Student: A loop tryptophan stands out at this site on the target, an antitoxin SocA-like Panacea domain-containing protein.

The target sequence is: MVLLNQVSDWFLSKESMTHKKLQKLCYYAQAWYCALYNDGPLFENEIQAWVHGPVIPDLYHRYSCYGWEPIPKVDFNEGILNERVLNILDSVYSTYGPYDGDQLEASTHSETPWQNARKGLEPWEPGTEVITYKAMRDFYKALYEQGQAD

The starting 64-residue minibinder is: NNDDEENYTEEEKEEFLKEFLGQLEAYKPKGSDSIFEKKKKVIKEGVAKGKVRAAEIYIKYMNV

This is the structural model for those sequences.
Amino acid sequence: MVLLNQVSDWFLSKESMTHKKLQKLCYYAQAWYCALYNDGPLFENEIQAWVHGPVIPDLYHRYSCYGWEPIPKVDFNEGILNERVLNILDSVYSTYGPYDGDQLEASTHSETPWQNARKGLEPWEPGTEVITYKAMRDFYKALYEQGQAD
Amino acid sequence: NNDDEENYTEEEKEEFLKEFLGQLEAYKPKGSDSIFEKKKKVIKEGVAKGKVRAAEIYIKYMNV
Repeated sequence: MVLLNQVSDWFLSKESMTHKKLQKLCYYAQAWYCALYNDGPLFENEIQAWVHGPVIPDLYHRYSCYGWEPIPKVDFNEGILNERVLNILDSVYSTYGPYDGDQLEASTHSETPWQNARKGLEPWEPGTEVITYKAMRDFYKALYEQGQAD
Repeated sequence: NNDDEENYTEEEKEEFLKEFLGQLEAYKPKGSDSIFEKKKKVIKEGVAKGKVRAAEIYIKYMNV
């Protein structure tokens, strides 16, 4: 288990990016970690199903000041993270990093962890339902296993 | 949201919609047409149902 800010700083060490893109990358890091490992979440901060996709409220408060502007690239010492964590972050960034925040939002909207946390809500309706570790684990583990069978 | 209001006239709804769609168009990045068309449709539906506060919040958080 690591700090959320270590995850977000790792992604920002790769490129300057919008707040939306950072939120979705951090979501995917948590989701895939839960799918692949049984030793708890990657980070303990909750993820909520907001209208435009998964959002980590603690991360929102940190970067809300940037609005639509890209968050600057930062330096990061990868030596503070263990090999398993670095492998997850590298894989998530390789898979999702080519897309912008809006494309990543669309990806999360097509997946059951966000959809199920939005049950009973209209598309325009605000909500803060938590996306559980189990919901992320179940969907992305199945996705992983499907990819292994191919 | 619990603080939505549903008592607007059709004229008021039309004015809110014009304002909201104007805001959305100002933020539309090049090459995102299909995504922004879906968001316009959501805003139109919410305003038509009198959910002006929800539409405001929808736009407010579009950056995340």

How do they meet?

Tutor: That tryptophan, target Trp124, lies against the binder's second and third helices. Target Trp68 meets the first helix and the C-terminal tail. All structures and effects on binding here are computed, not measured. Each step modifies the incumbent, the best design so far.

Student: Can I order Y61L with V64E without worrying about losing binding?

Tutor: No, predicted binding drops sharply. Binder Tyr61 rests on target Trp50 and Tyr60, which Val64 also touches, along with His19 and Val55. The variant cannot be placed reliably. Losing a ring or putting charge into this largely nonpolar patch could each be responsible.

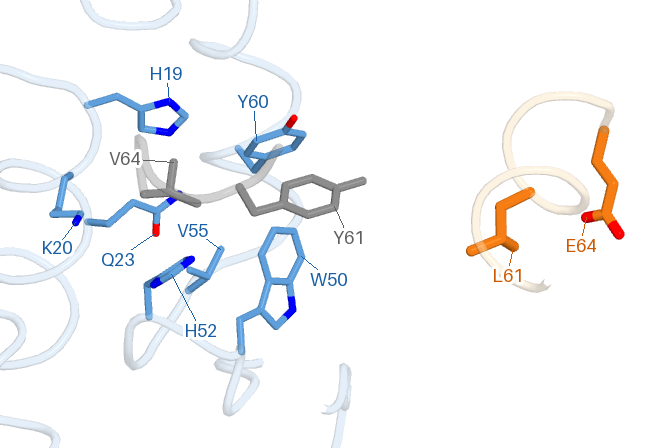
Y61L and V64E are overlaid on the earlier pose near target Trp50 and Tyr60, with old side chains gray, new ones orange and target residues blue. In every panel, a dashed line is a polar contact in that particular model; the text follows the consensus of the predictions, so the two can differ.

Student: What does N1M do to complex formation?

Tutor: It is predicted to be strongly disfavoured, with no dependable pose. Binder Asn1 has no stable target contact to lose, so the contacts don't explain this.

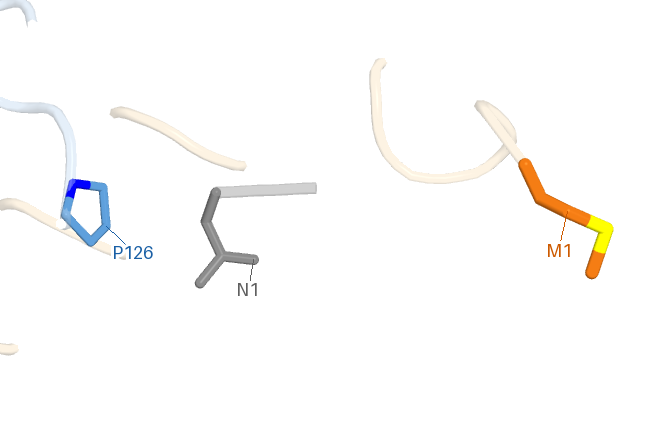
N1M is overlaid on the earlier pose with target Pro126.

Student: Briefly: N63L with V64W, and binding?

Tutor: Greatly impaired, in the prediction. Binder Asn63 hydrogen-bonds to the backbone of target Lys20 and Gly67, whereas leucine only touches Trp68. Tryptophan at binder position 64 loses valine's contacts with target Trp50 and Val55, perhaps because it is too bulky.

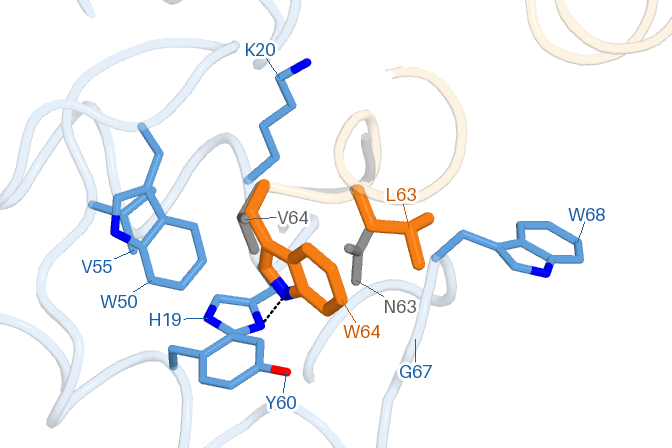
N63L and V64W appear with target Lys20, Trp50, Val55 and Trp68.

Student: Does N1A with V64E sacrifice binding strength?

Tutor: Yes, predicted strength falls steeply, and the pose is uncertain. Glutamate again replaces the binder's well-packed Val64, but changing Asn1 alone is also damaging, so the charge cannot take all the blame.

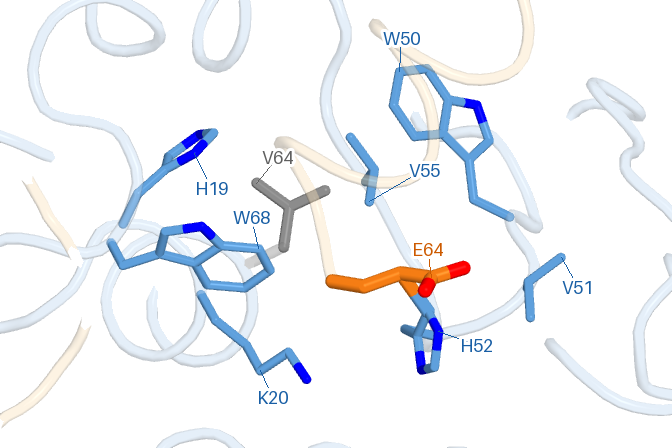
V64E appears with target His19, Trp50 and Val55.

Student: Can I order K51I with Y58F and expect to keep binding?

Tutor: No, binding likely drops a long way, and no reliable pose emerges. Binder Lys51 and Tyr58 both lean on target Trp124, and Tyr58 also meets Val51 and His52. Phenylalanine keeps the ring, so the missing hydroxyl may matter, or the replaced lysine may.

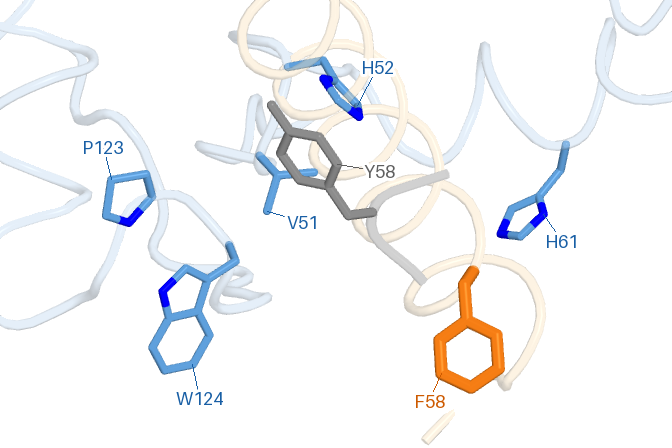
Y58F is overlaid on the earlier pose near target Val51, His52 and Trp124.

Student: Predict how Y58K with V64L affects complex formation.

Tutor: It should be strongly disfavoured. The new contacts are uncertain, but lysine probably cannot replace the binder's ring against target His52 and Trp124, and leucine may fit valine's niche poorly.

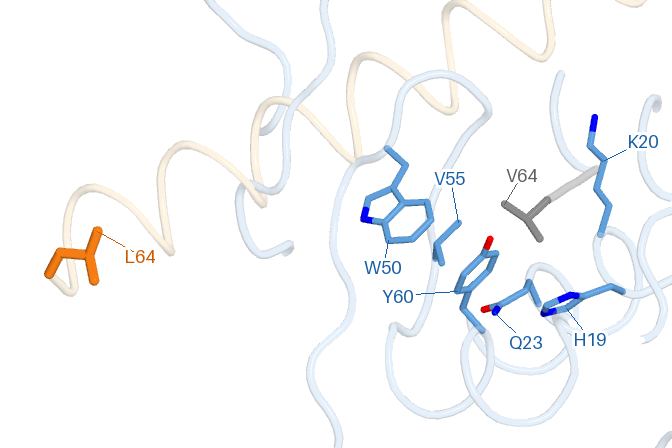
V64L is overlaid on the earlier pose near target Trp50, Val55 and Tyr60.

Student: In short, Y27V with F36R?

Tutor: Predicted binding is much worse, with no trustworthy pose, so the start remains the incumbent. There, binder Tyr27 lies against target Trp68, and binder Phe36 grazes target Asp102. Two aromatic rings go at once, and their effects can't be separated.

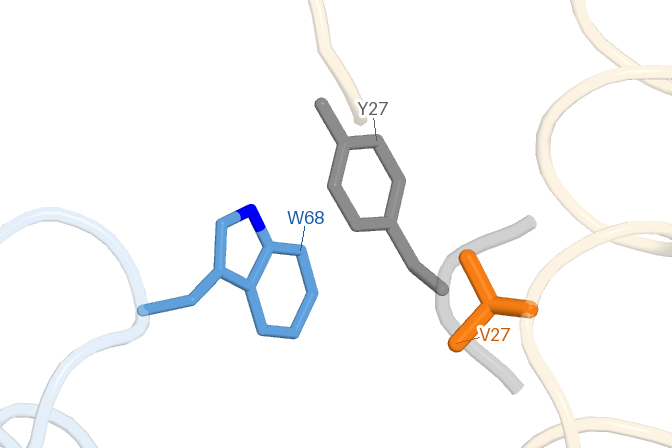
Y27V is overlaid on the earlier pose beside target Trp68.

Student: Does K30H cost binding strength?

Tutor: No, predicted strength improves, and K30H is carried forward. Lys30, in the binder's first helix, has no lasting target contact, while histidine settles against target Trp68. Its flat ring plausibly suits the indole better than a flexible, charged chain does.

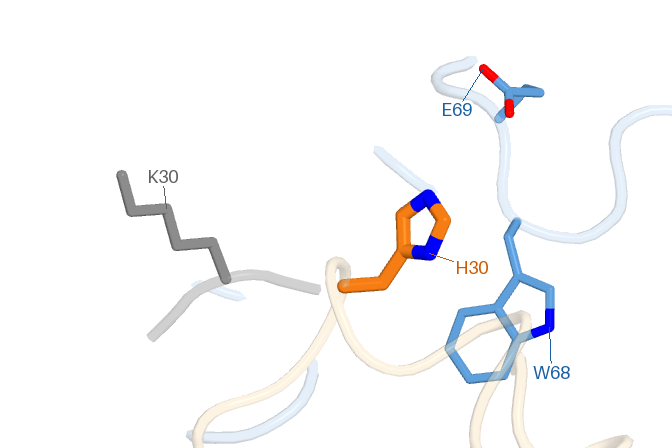
K30H appears near target Trp68 and Glu69, with the old binder overlaid on the new pose.

Student: Can I order G31L with K39Y without losing binding?

Tutor: Yes, binding should improve, and both join the incumbent. Binder Gly31 only brushes target Asp102, while leucine reaches Trp68. In the second helix, binder Lys39 forms a salt bridge with target Glu105 but sits near the target's positive Lys20. Tyrosine hydrogen-bonds to both and keeps the bond to target His52. Relieved repulsion and added nonpolar packing may both help. Binder Ser32 and Lys38 also gain hydrogen bonds, to target Asp102 and His109 respectively.

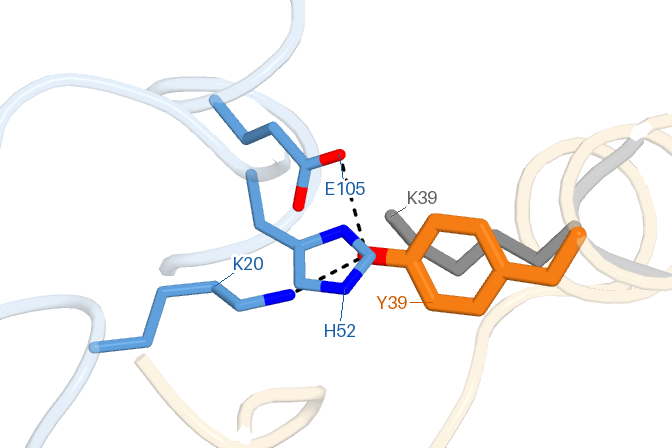
K39Y appears with target Lys20, His52 and Glu105.

Student: What is the outlook for complex formation with Y27A and A55V?

Tutor: It is predicted to be favoured, and both are kept. Binder Ala27 still touches target Trp68, and binder Val55 now skims target Trp124. Binder Ser32 adds a hydrogen bond to target Asp102, and binder Ala54 meets target Pro126, though some packing is lost elsewhere. With the binder's His30 and Leu31 covering Trp68, the large tyrosine may now be dispensable, but neither change is tested alone.

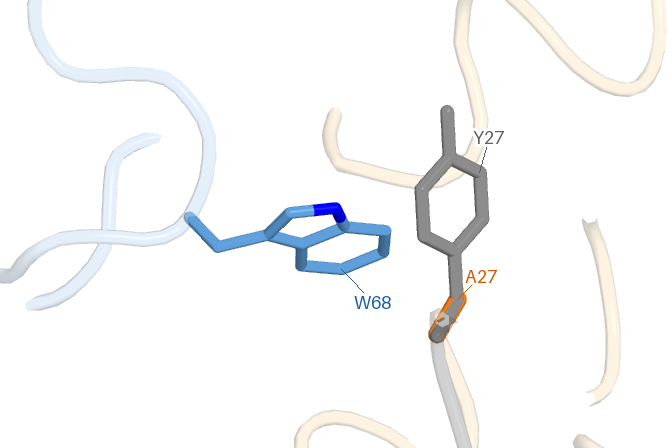
Y27A appears beside target Trp68.

Student: Briefly: A54G and binding?

Tutor: Severely impaired, by prediction. Binder Ala54 touches target Trp124 and Pro126, and glycine holds neither. The pose shifts, costing binder Leu31 and Ser32 their hold on target Trp68 and Asp102. The methyl group probably helps seat the third helix, which glycine may also loosen.

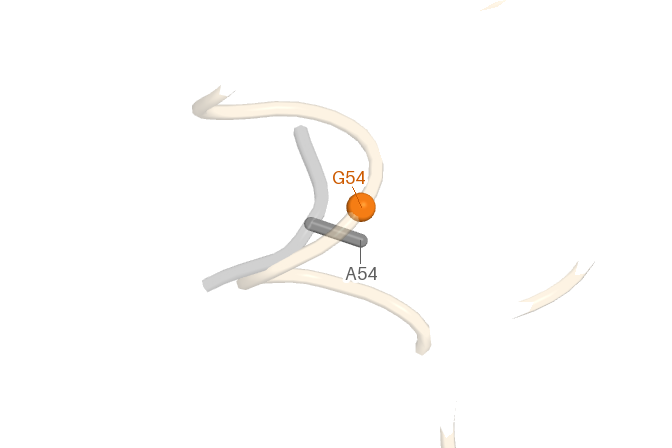
A54G appears with the old binder overlaid on the new pose and no target residue close enough to draw.

Student: Does Y39T with V64M sacrifice strength?

Tutor: Yes, a large loss is predicted. Threonine makes none of binder Tyr39's hydrogen bonds to target Lys20, His52 and Glu105, presumably being too short. In the tail, methionine gains target Gln23 but loses Trp50, which may contribute too.

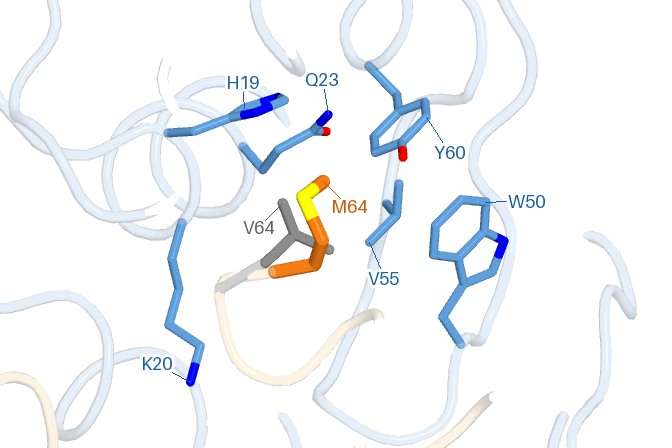
V64M appears with target Gln23, Trp50, Val55 and Tyr60.

Student: Can I order K49W with Y61F and keep binding?

Tutor: No, expect a steep drop. Binder Lys49 only grazes target Glu122 and Trp124, and tryptophan finds no stable contact. Binder Phe61 retains tyrosine's packing on target Trp50 and Tyr60. These small differences don't explain so large a loss.

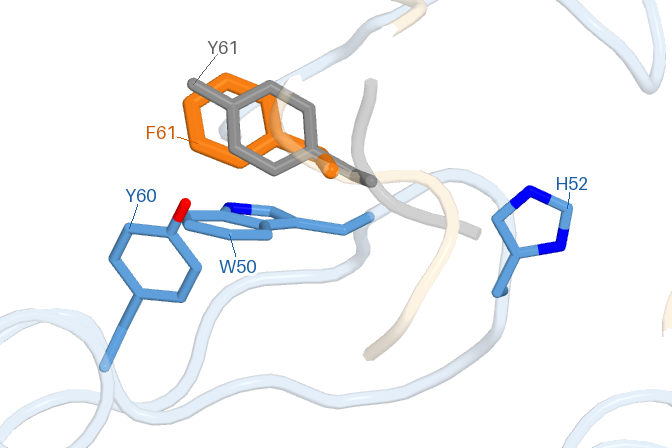
Y61F appears with target Trp50, His52 and Tyr60.

Student: Predict the effect of K51S on complex formation.

Tutor: It should be about unchanged, so the incumbent keeps Lys51. Serine in this binder loop still touches target Trp124 and adds a hydrogen bond to it, suggesting that the positive charge is unnecessary.

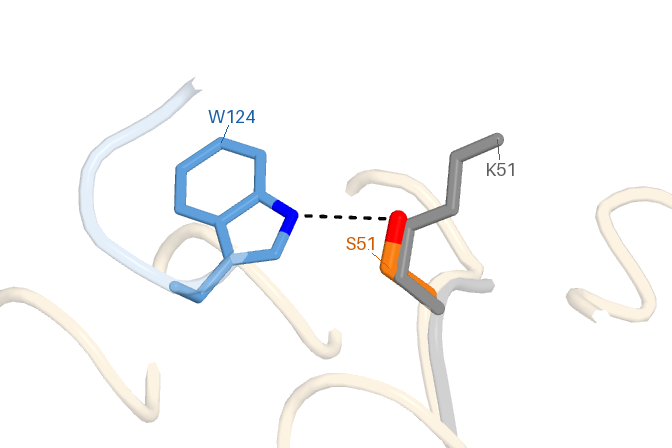
K51S appears beside target Trp124.

Student: K51R with Y58A?

Tutor: Much weaker predicted binding. Binder Arg51 trades packing on target Trp124 for a salt bridge with Glu125. Binder Ala58 loses tyrosine's contacts with target Val51 and His52 and scarcely reaches Trp124, while binder Tyr39 loses its bond to target Lys20. The missing ring is a likely cause, though it isn't isolated.

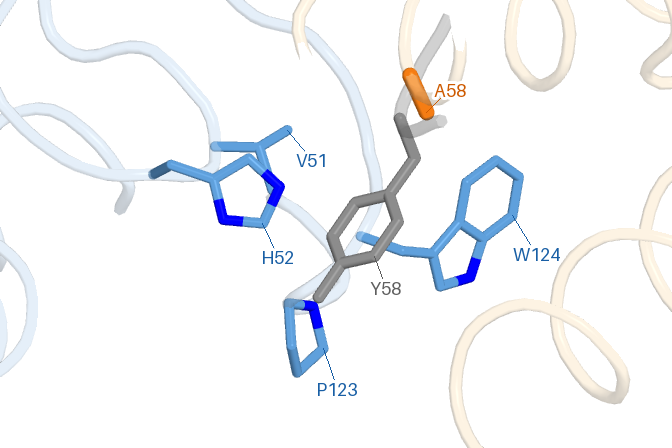
Y58A appears with target Val51, His52 and Trp124.

Student: Does G22A with N63T give up binding strength?

Tutor: No, predicted strength is roughly preserved, and the incumbent stays. Binder position 22 has no steady contact either way. Binder Thr63 loses the hydrogen bond to target Gly67, but keeps the backbone bond to Lys20 and the packing on Gly67 and Trp68.

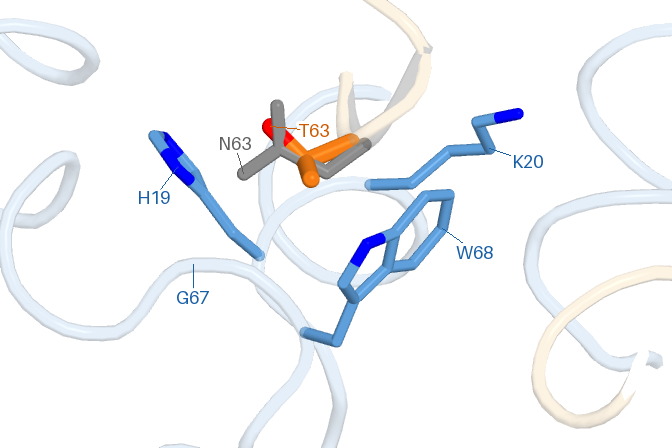
N63T appears with target Lys20, Gly67 and Trp68.

Student: Can I order N63Q without worrying about binding?

Tutor: Yes, binding should hold steady, though the incumbent keeps Asn63. Glutamine retains the same contacts as threonine, so the hydrogen bond to target Gly67 looks optional. The backbone bond to target Lys20, absent in the earlier leucine variant, may matter more.

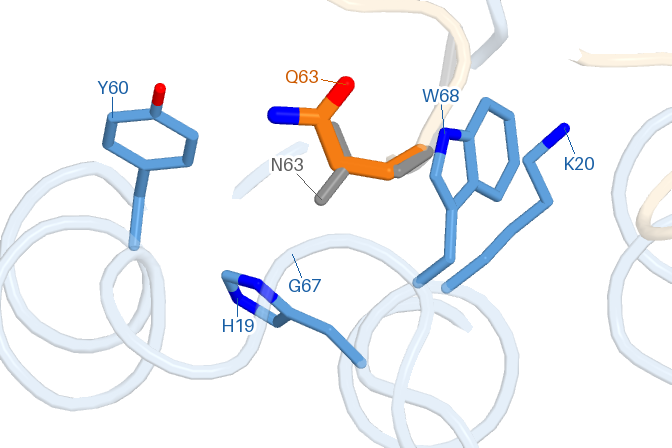
N63Q appears with target Lys20, Gly67 and Trp68.

Student: How do G46V and K51V affect complex formation?

Tutor: It is predicted to be strongly disfavoured. Binder Gly46 skims target Trp124 and binder Lys51 rests on it, but neither valine holds a contact. Binder Val42 and Ala54 also lose target Pro123 and Pro126, respectively. Branched side chains may distort the turn between the binder's second and third helices.

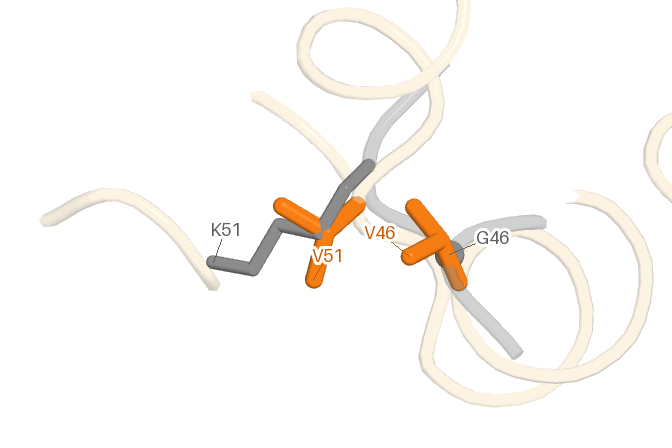
G46V and K51V appear with the old binder overlaid on the new pose and no target residue close enough to draw.

Student: Which design ranks best overall?

Tutor: The one carrying Y27A, K30H, G31L, K39Y and A55V. Its predicted binding is far better than the start's, and its interface is modelled with confidence.

Its sequence is: NNDDEENYTEEEKEEFLKEFLGQLEAAKPHLSDSIFEKYKKVIKEGVAKGKVRAVEIYIKYMNV

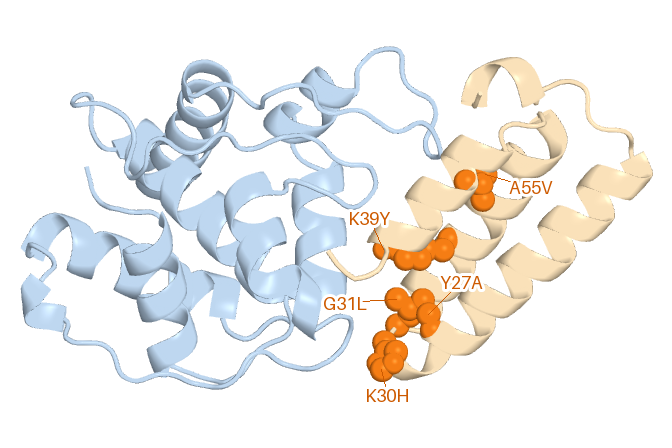
The whole final complex shows the target in pale blue and the binder in pale orange, with side chains that differ from the start as orange spheres.

Student: So what does this target want from a binder?

Tutor: The predictions favor covering both tryptophans. Target Trp68 takes a histidine ring at binder position 30, the only gain traced to a single change, alongside leucine at 31 and a small alanine at 27. Around target Trp124, they favor binder Val42, the methyl of Ala54, the ring of Tyr58, and lysine or serine at 51.

On the polar side, they favor a long, neutral hydrogen-bonding residue, binder Tyr39, between target Lys20, His52 and Glu105, with binder Ser32 bonding to target Asp102. Binder Tyr61 and a compact, nonpolar Val64 cover target Trp50 and Tyr60, while binder position 63 accepts asparagine, threonine or glutamine.

They argue against glycine at binder position 54 and, for no evident reason, methionine at 1. With less certainty, since these changes come in pairs, they also argue against shortening Tyr39, replacing Tyr58 or Tyr61, branched residues at 46 or 51, and charge or extra bulk at 64.